Designing a helical minibinder against FlgN

A helical surface that mixes greasy and charged side chains poses a double problem: a binder must cover the hydrocarbon without leaving charges stranded away from water or a partner. The target here, the flagellar biosynthesis protein FlgN from Clostridia, presented such a surface to a 70-residue minibinder.

Target sequence: MDNANNSMNELLSLIDKKSQLFSLIMDITLEQKKDIDENQAKNIEELVNRKQETIDEVDEIDRVFFEELNLLKKQLNVNELEEVDFTKYPILRILKLRVEKIIESAGEIMEIEKYNKEKLTSIMNELKNQMKQISVGKKSIKAYEAPVIYNDGIYIDKKK

Starting binder: DEEKEKEKEIAEKLKIIAEIILERAIIPYKIIKSVLGEDDEEAQDAKEDLEEAKEEYEEIKEEFKEILEE

Predicted structure:
């Protein structure tokens, strides 16, 4: 049982490290949101690199966590940890709570990512319109490019 | 020429935005995979979004290749 307790402590340490990495991902994601909201491309490459490095660390922690989890399951002779009596191993209750906090943090990050996706898509569509404007010789492009103009002139068809 | 410089500026902005979208699409996939597992339906949906973002980025690079390289 000393090996099982050592494995449980190792799993908890990995989850605490993962929680710290998710906090960093949140900070970077919020900084990206600020840049997007201000129409600034400052530090874009730095933020991308930092976020990718953080994700790579999460991937490594997940790999080690899965290996250690499988060892623990063998030591306890279970297929899943939920088969274990948590009154005998209270550290597993703590582990479960910490995992639940990580899932909650992931949800928060995903909401901001959804917002950022919508804003970036809008900016990209505007830039594509500007490029088409140059190709058409600077005519008003709302009437030329947009099959989407439907409510207040959404479908404007100017044949030339 | 001034119009050619404007085209290059817009093409560079498009490339940057597509890079950001591609990098962003990695995050939902990795996060969902990390907490729910690879076989989860949301993880597979996010993987498809990631592949779509990769295609968008490559299309922009190819479409504006000559402008971006000068």
């Amino acid at each position: 049982m000393d090996n099982a307790n050592n494995s449980m402590n190792e799993l908890l340490s990995l989850i605490d490290k993962k929680s710290q990495l998710f906090s960093l991902i949140m900070d970077i994601t919020l900084e990206q949101k600020k840049d997007i909201d201000e129409n600034q491309a400052k530090n874009i490459e730095e933020l991308v690199n930092r976020k990718q490095e953080t994700i790579d660390e999460v991937d490594e922690i997940d790999r080690v966590f899965f290996e250690e989890l499988n060892l623990l399951k063998k030591q306890l002779n279970v297929n899943e940890l939920e088969e274990v009596d948590f009154t005998k191993y209270p550290i597993l209750r703590i582990l479960k709570l910490r995992v639940e906090k990580i899932i909650e943090s992931a949800g928060e990050i995903m909401e901001i990512e959804k917002y950022n996706k919508e804003k970036l898509t809008s900016i990209m569509n505007e830039l594509k319109n500007q490029m088409k404007q140059i190709s058409v010789g600077k005519k008003s492009i709302k009437a030329y490019e947009a099959p989407v103009i439907y409510n207040d002139g959404i479908y404007i068809d100017k044949k030339k | 020429d001034e119009e050619k410089e404007k085209e290059k500026e817009i093409a560079e902005k498009l490339k940057i935005i597509a890079e950001i979208i591609l990098e962003r699409a990695i995050i939902p996939y990795k996060i969902i995979k990390s907490v729910l597992g690879e076989d989860d339906e949301e993880a597979q949906d996010a993987k498809e979004d990631l592949e779509e973002a990769k295609e968008e980025y490559e299309e922009i690079k190819e479409e504006f290749k000559e402008i971006l390289e000068e």

The binder's first helix ran from target Ile134 and Met131, past Leu127, Met124 and Leu120, to Met110 and Phe22, with the second helix contributing at the side. Each trial made one change to the template, meaning the best design so far. All structures and outcomes came from computational assessment of the interface, and none was measured in the laboratory.

Trial 1. Glu56Val left predicted binding essentially unchanged. On the binder's second helix, the glutamate had rested against target Met124 and formed a salt bridge with Lys128. Valine kept only the methionine contact, suggesting that the ion pair was worth little overall. The starting design remained the template.

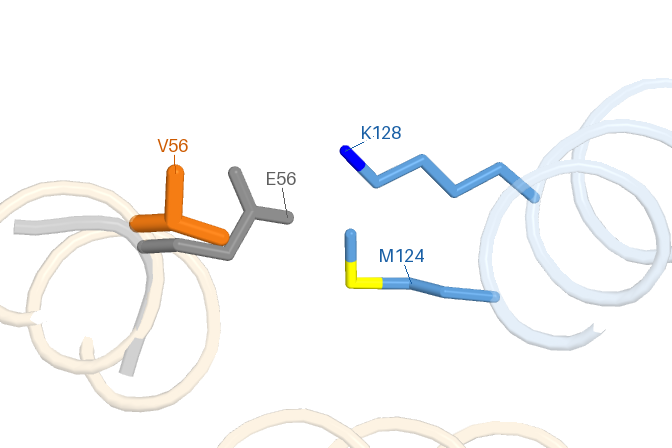
Binder change Glu56Val beside target Met124 and Lys128, with the old side chain gray, the new one orange and target residues blue. Only one of the repeated predictions is pictured each time, with dashes for its possible hydrogen bonds; the description keeps to bonds found in a majority of the models.

Trial 2. Ile10Arg came out behind in the prediction. This first-helix isoleucine had nestled among target Leu127, Gln130 and Met131, whereas arginine reached only Met131. A flexible, charged side chain was probably a poor substitute for branched hydrocarbon on this largely nonpolar patch.

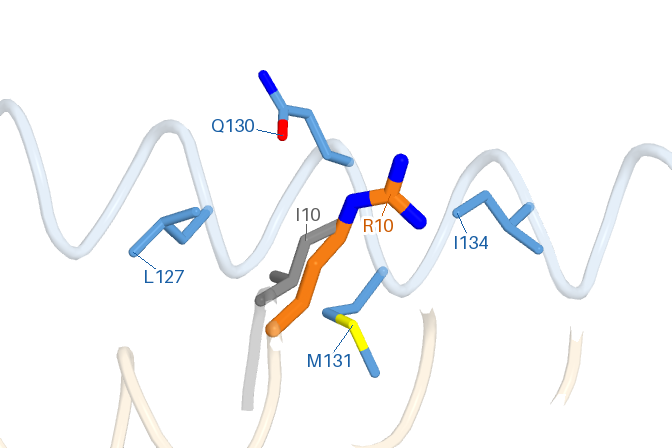
Ile10Arg with target Leu127, Gln130, Met131 and Ile134.

Trial 3. Glu56Gly ranked about level with the template and was not kept. Glycine gave up both target Met124 and Lys128, and farther away binder Ile31 lost touch with target Ile109. Apparently the interface could manage without any side chain at position 56.

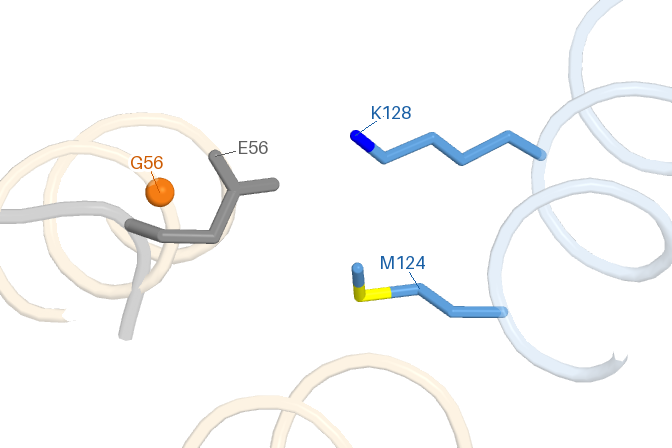
Glu56Gly with target Met124 and Lys128.

Trial 4. With Leu14Asn, the modelled interface deteriorated. Leucine had reached from the first helix to target Met124, Leu127 and Lys128, but asparagine held only Leu127. The binder shifted, losing the contacts of its Glu56 and that between its Ile31 and target Ile109. A short polar amide likely could not replace leucine as a hydrophobic anchor.

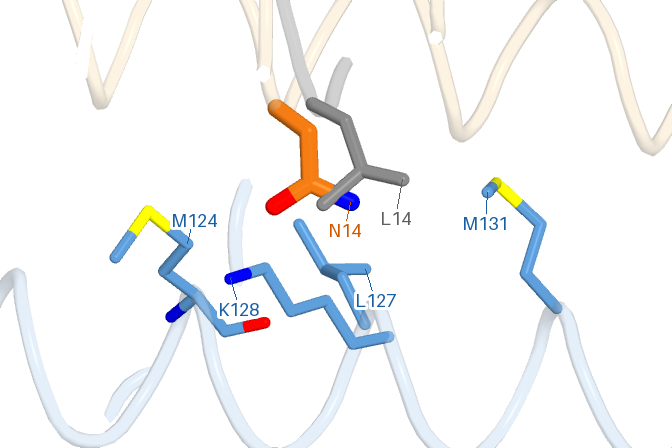
Leu14Asn with target Met124, Leu127, Lys128 and Met131.

Trial 5. Glu56Asp ranked worse. Aspartate, one methylene shorter, made no lasting contact with target Met124 or Lys128. Glycine had shed the same contacts harmlessly, so their loss could not be the whole explanation. An unpaired carboxylate near the interface may have cost more than an empty space.

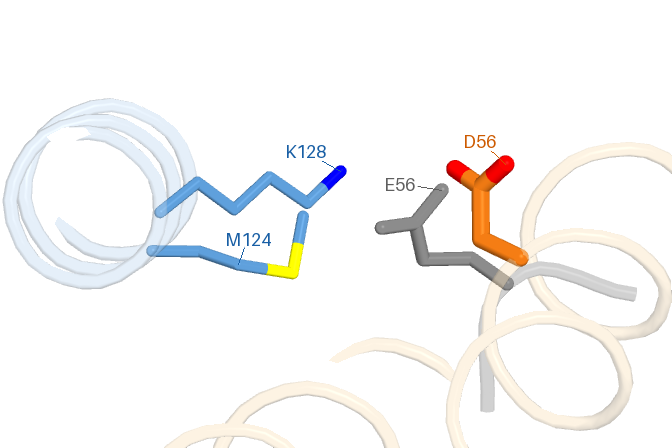
Glu56Asp with target Met124 and Lys128.

Trial 6. Lys30Arg came out far ahead in the prediction and became the template. Late in the first helix, lysine had lain against target Ile55 and paired with Asp59. Arginine preserved both interactions and added a salt bridge to Asp56, although binder Ile31 lost target Ile109. The broad guanidinium group, which donates hydrogen bonds in several directions, plausibly suited the neighboring carboxylates better than a single amine did.

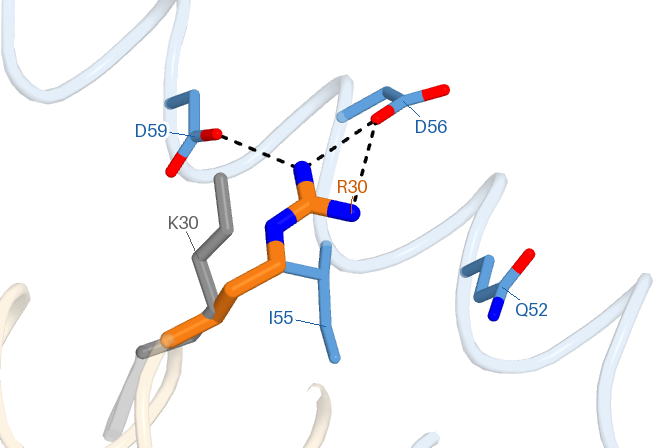
Lys30Arg with target Gln52, Ile55, Asp56 and Asp59.

Trial 7. Predicted binding was reduced by Val35Ala. In the template, this valine near the end of the first helix touched target Phe22 and Ala106, while alanine met only Ile103. Removing two methyl groups probably left the hydrophobic recess underfilled.

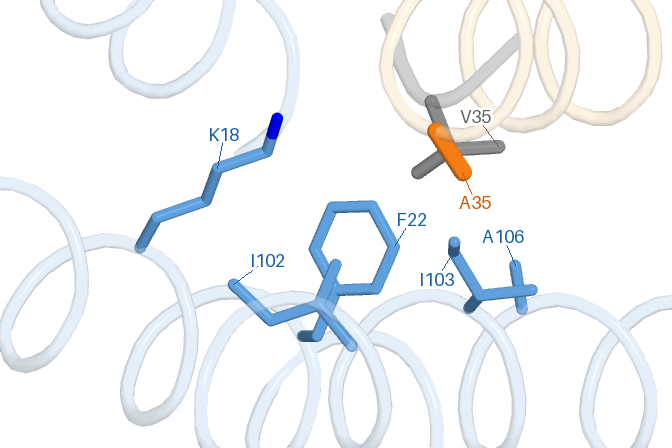
Val35Ala with target Phe22, Ile103 and Ala106.

Trial 8. Lys13Arg ranked worse than the template. Both side chains leaned from the first helix onto target Leu127, so the contacts did not explain the decline. Unlike at position 30, the same substitution found no new acidic partner here.

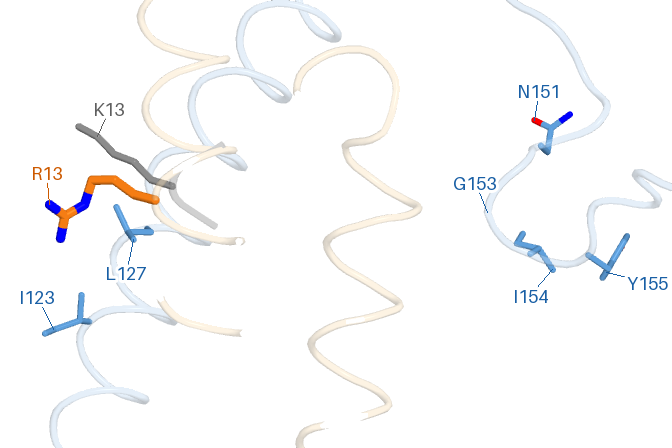
Lys13Arg with target Ile123, Leu127 and Tyr155.

Trial 9. Lys6Arg fell behind in the prediction. Near the binder's amino terminus, lysine had no stable target contact in this template. Arginine reached target Ile134 and Ala143, and binder Lys13 gained Tyr150, but binder Glu7 lost a salt bridge to target Lys138. That loss may have outweighed the additions.

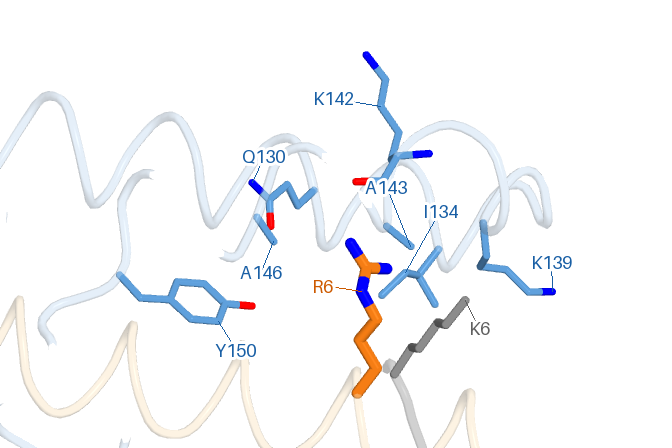
Lys6Arg with target Ile134, Ala143 and Tyr150.

Trial 10. The modelled interface deteriorated sharply with Glu56Tyr. Tyrosine still touched target Met124 and replaced the salt bridge to Lys128 with a hydrogen bond. Elsewhere, binder Arg24 settled against target Glu113, and binder Glu23 lost a backbone hydrogen bond with target Gln52. Since valine and glycine had been tolerated without the salt bridge, the ring's bulk was a likelier culprit, though the contacts did not establish this.

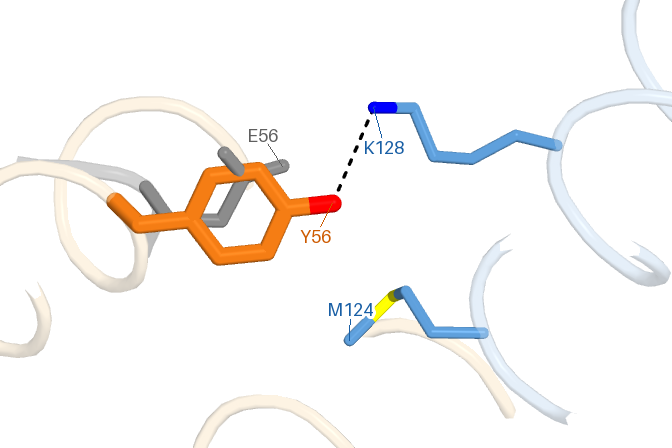
Glu56Tyr with target Met124 and Lys128.

Trial 11. Lys6Val ranked worse. Where lysine had lacked a steady partner, valine just grazed target Ile134, and binder Ile20 lost contact with target Leu120. Neither replacement at position 6 had benefited from approaching Ile134, and each had coincided with a loss elsewhere.

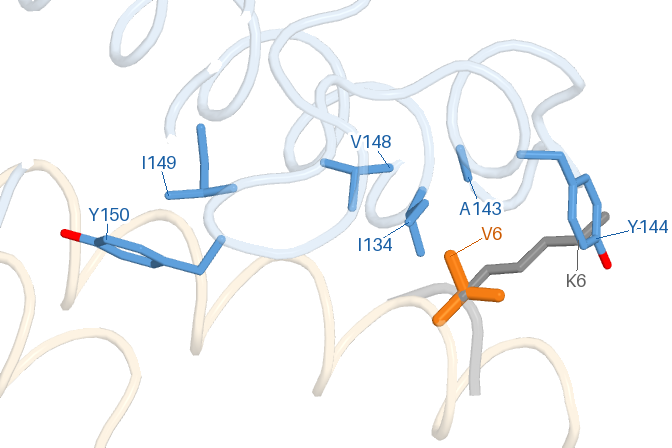
Lys6Val with target Ile134, Ala143 and Tyr150.

Trial 12. Val35Met came out far behind in the prediction. Methionine retained target Phe22 and reached Ile102 and Ile103, but gave up valine's contact with Ala106. Binder Lys6 also picked up target Ile134. Taken with the alanine result, this suggested a recess sized for valine, with both smaller and longer side chains fitting less well.

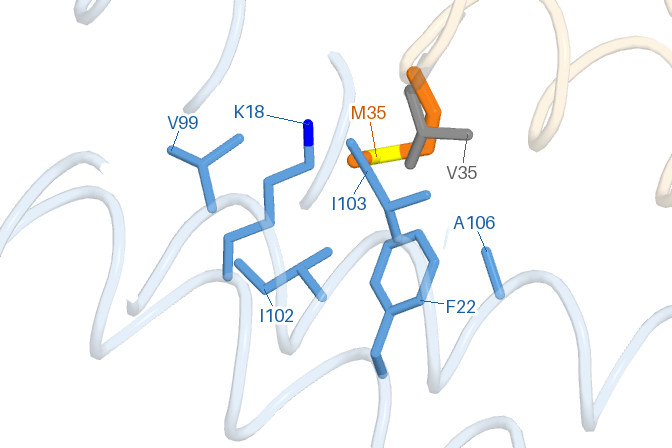
Val35Met with target Phe22, Ile102, Ile103 and Ala106.

Trial 13. Predicted binding was greatly improved by Ile32Met, which joined Arg30 in the new template. Isoleucine at this first-helix position had touched only target Met110, whereas methionine spanned Met110 and Ala106. Binder Arg24 gained target Ile44 and binder Ile27 gained Gln52, while binder Glu23 lost its backbone hydrogen bond with Gln52. The longer, unbranched chain probably covered nonpolar surface beyond isoleucine's reach.

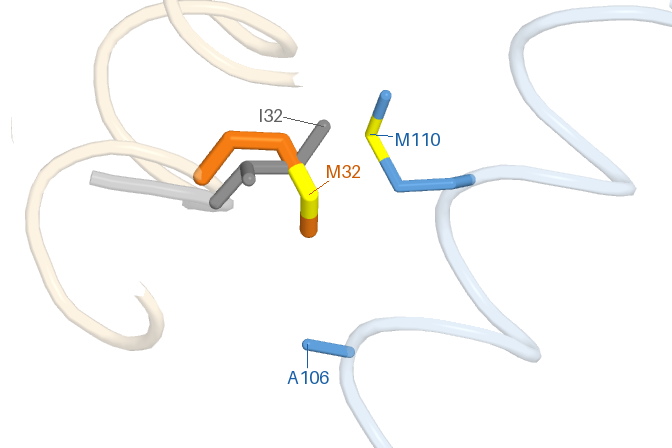
Ile32Met with target Ala106 and Met110.

Trial 14. Lys13Leu ranked far worse. Leucine kept lysine's contact with target Leu127, but distant interactions rearranged. Binder Arg24 left target Ile44 and the like-charged Lys51 for Asn116, binder Pro28 met target Glu113, and binder Arg30 lost a hydrogen bond to target Gln52. The local contacts did not reveal why lysine fared better than both leucine and arginine.

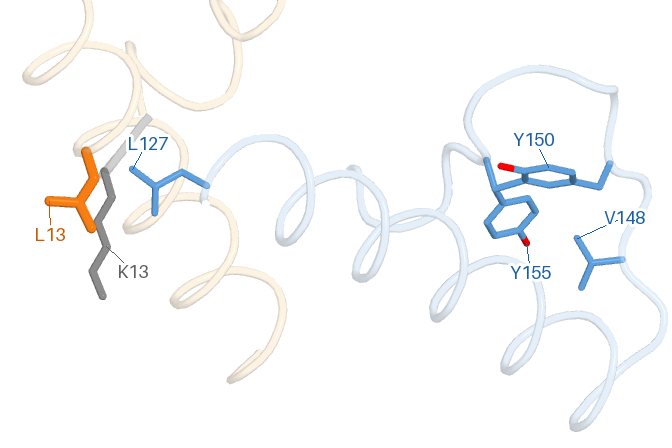
Lys13Leu with target Leu127, Tyr150 and Tyr155.

Trial 15. Glu9Asp made no appreciable difference to predicted binding, and the template stood. Neither acid at this first-helix position engaged the target consistently, so shortening the side chain presumably had little to disturb.

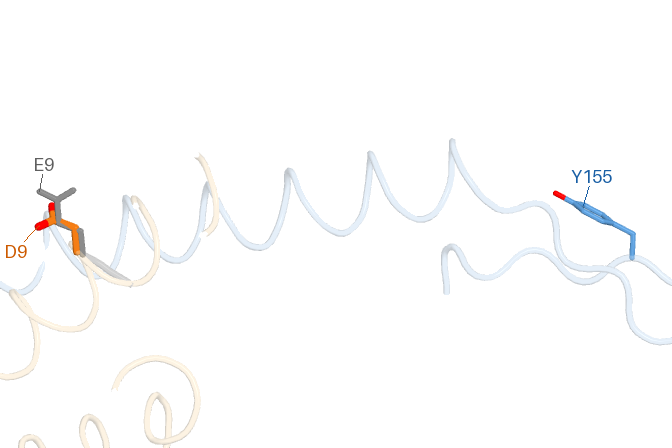
Glu9Asp with target Tyr155.

Trial 16. Leu14Phe came out behind in the prediction. The ring met target Met131 in place of leucine's Met124, Leu127 and Lys128, and the binder slid out of position. Its residues 9 and 10 gained target Ile134 and its Lys13 hydrogen-bonded to Gln130, but its Ile10 lost Leu127, and its Ile17 and Ile21 lost Leu120. Because asparagine had also displaced the binder, this site seemed to require leucine's shape as well as its hydrophobicity.

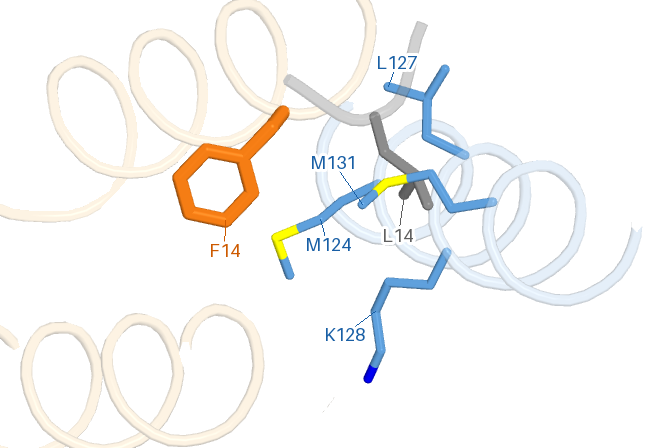
Leu14Phe with target Met124, Leu127, Lys128 and Met131.

The best design overall came from trial 13 and carried Lys30Arg and Ile32Met. It ranked far better than the start, and its interface was predicted with confidence.

Final binder: DEEKEKEKEIAEKLKIIAEIILERAIIPYRIMKSVLGEDDEEAQDAKEDLEEAKEEYEEIKEEFKEILEE

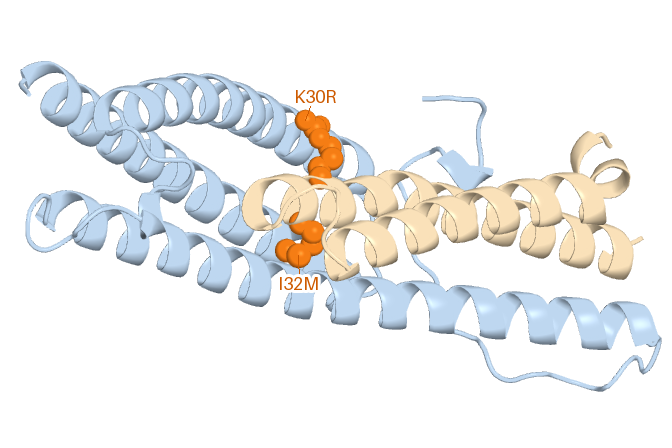
The final complex, with the target pale blue, the binder pale orange and the side chains that differ from the start as orange spheres.

Against this target, the predictions favored well-fitted aliphatic side chains along the binder's first helix. Ile10 and Leu14 anchored it on the target strip from Met124 to Met131, with the untested Ile17 and Ile21 extending the cover to Leu120. Farther along, the preference was for a flexible methionine at 32 across target Ala106 and Met110, and a compact valine at 35 against Phe22 and Ala106. Among charged residues, the predictions favored arginine at 30, facing target Asp56 and Asp59, and keeping lysine at 6 and 13.

Binder position 9 tolerated a shorter acid, and position 56 accepted valine or glycine but not aspartate or tyrosine. The changes to avoid, by these predictions, were polar or charged replacements for the anchors at 10 and 14, an aromatic ring at 14, and shrinking or lengthening residue 35. Extra contacts alone were no guarantee of a gain: the favored changes kept a residue's existing partners while reaching an adjacent one of matching chemistry.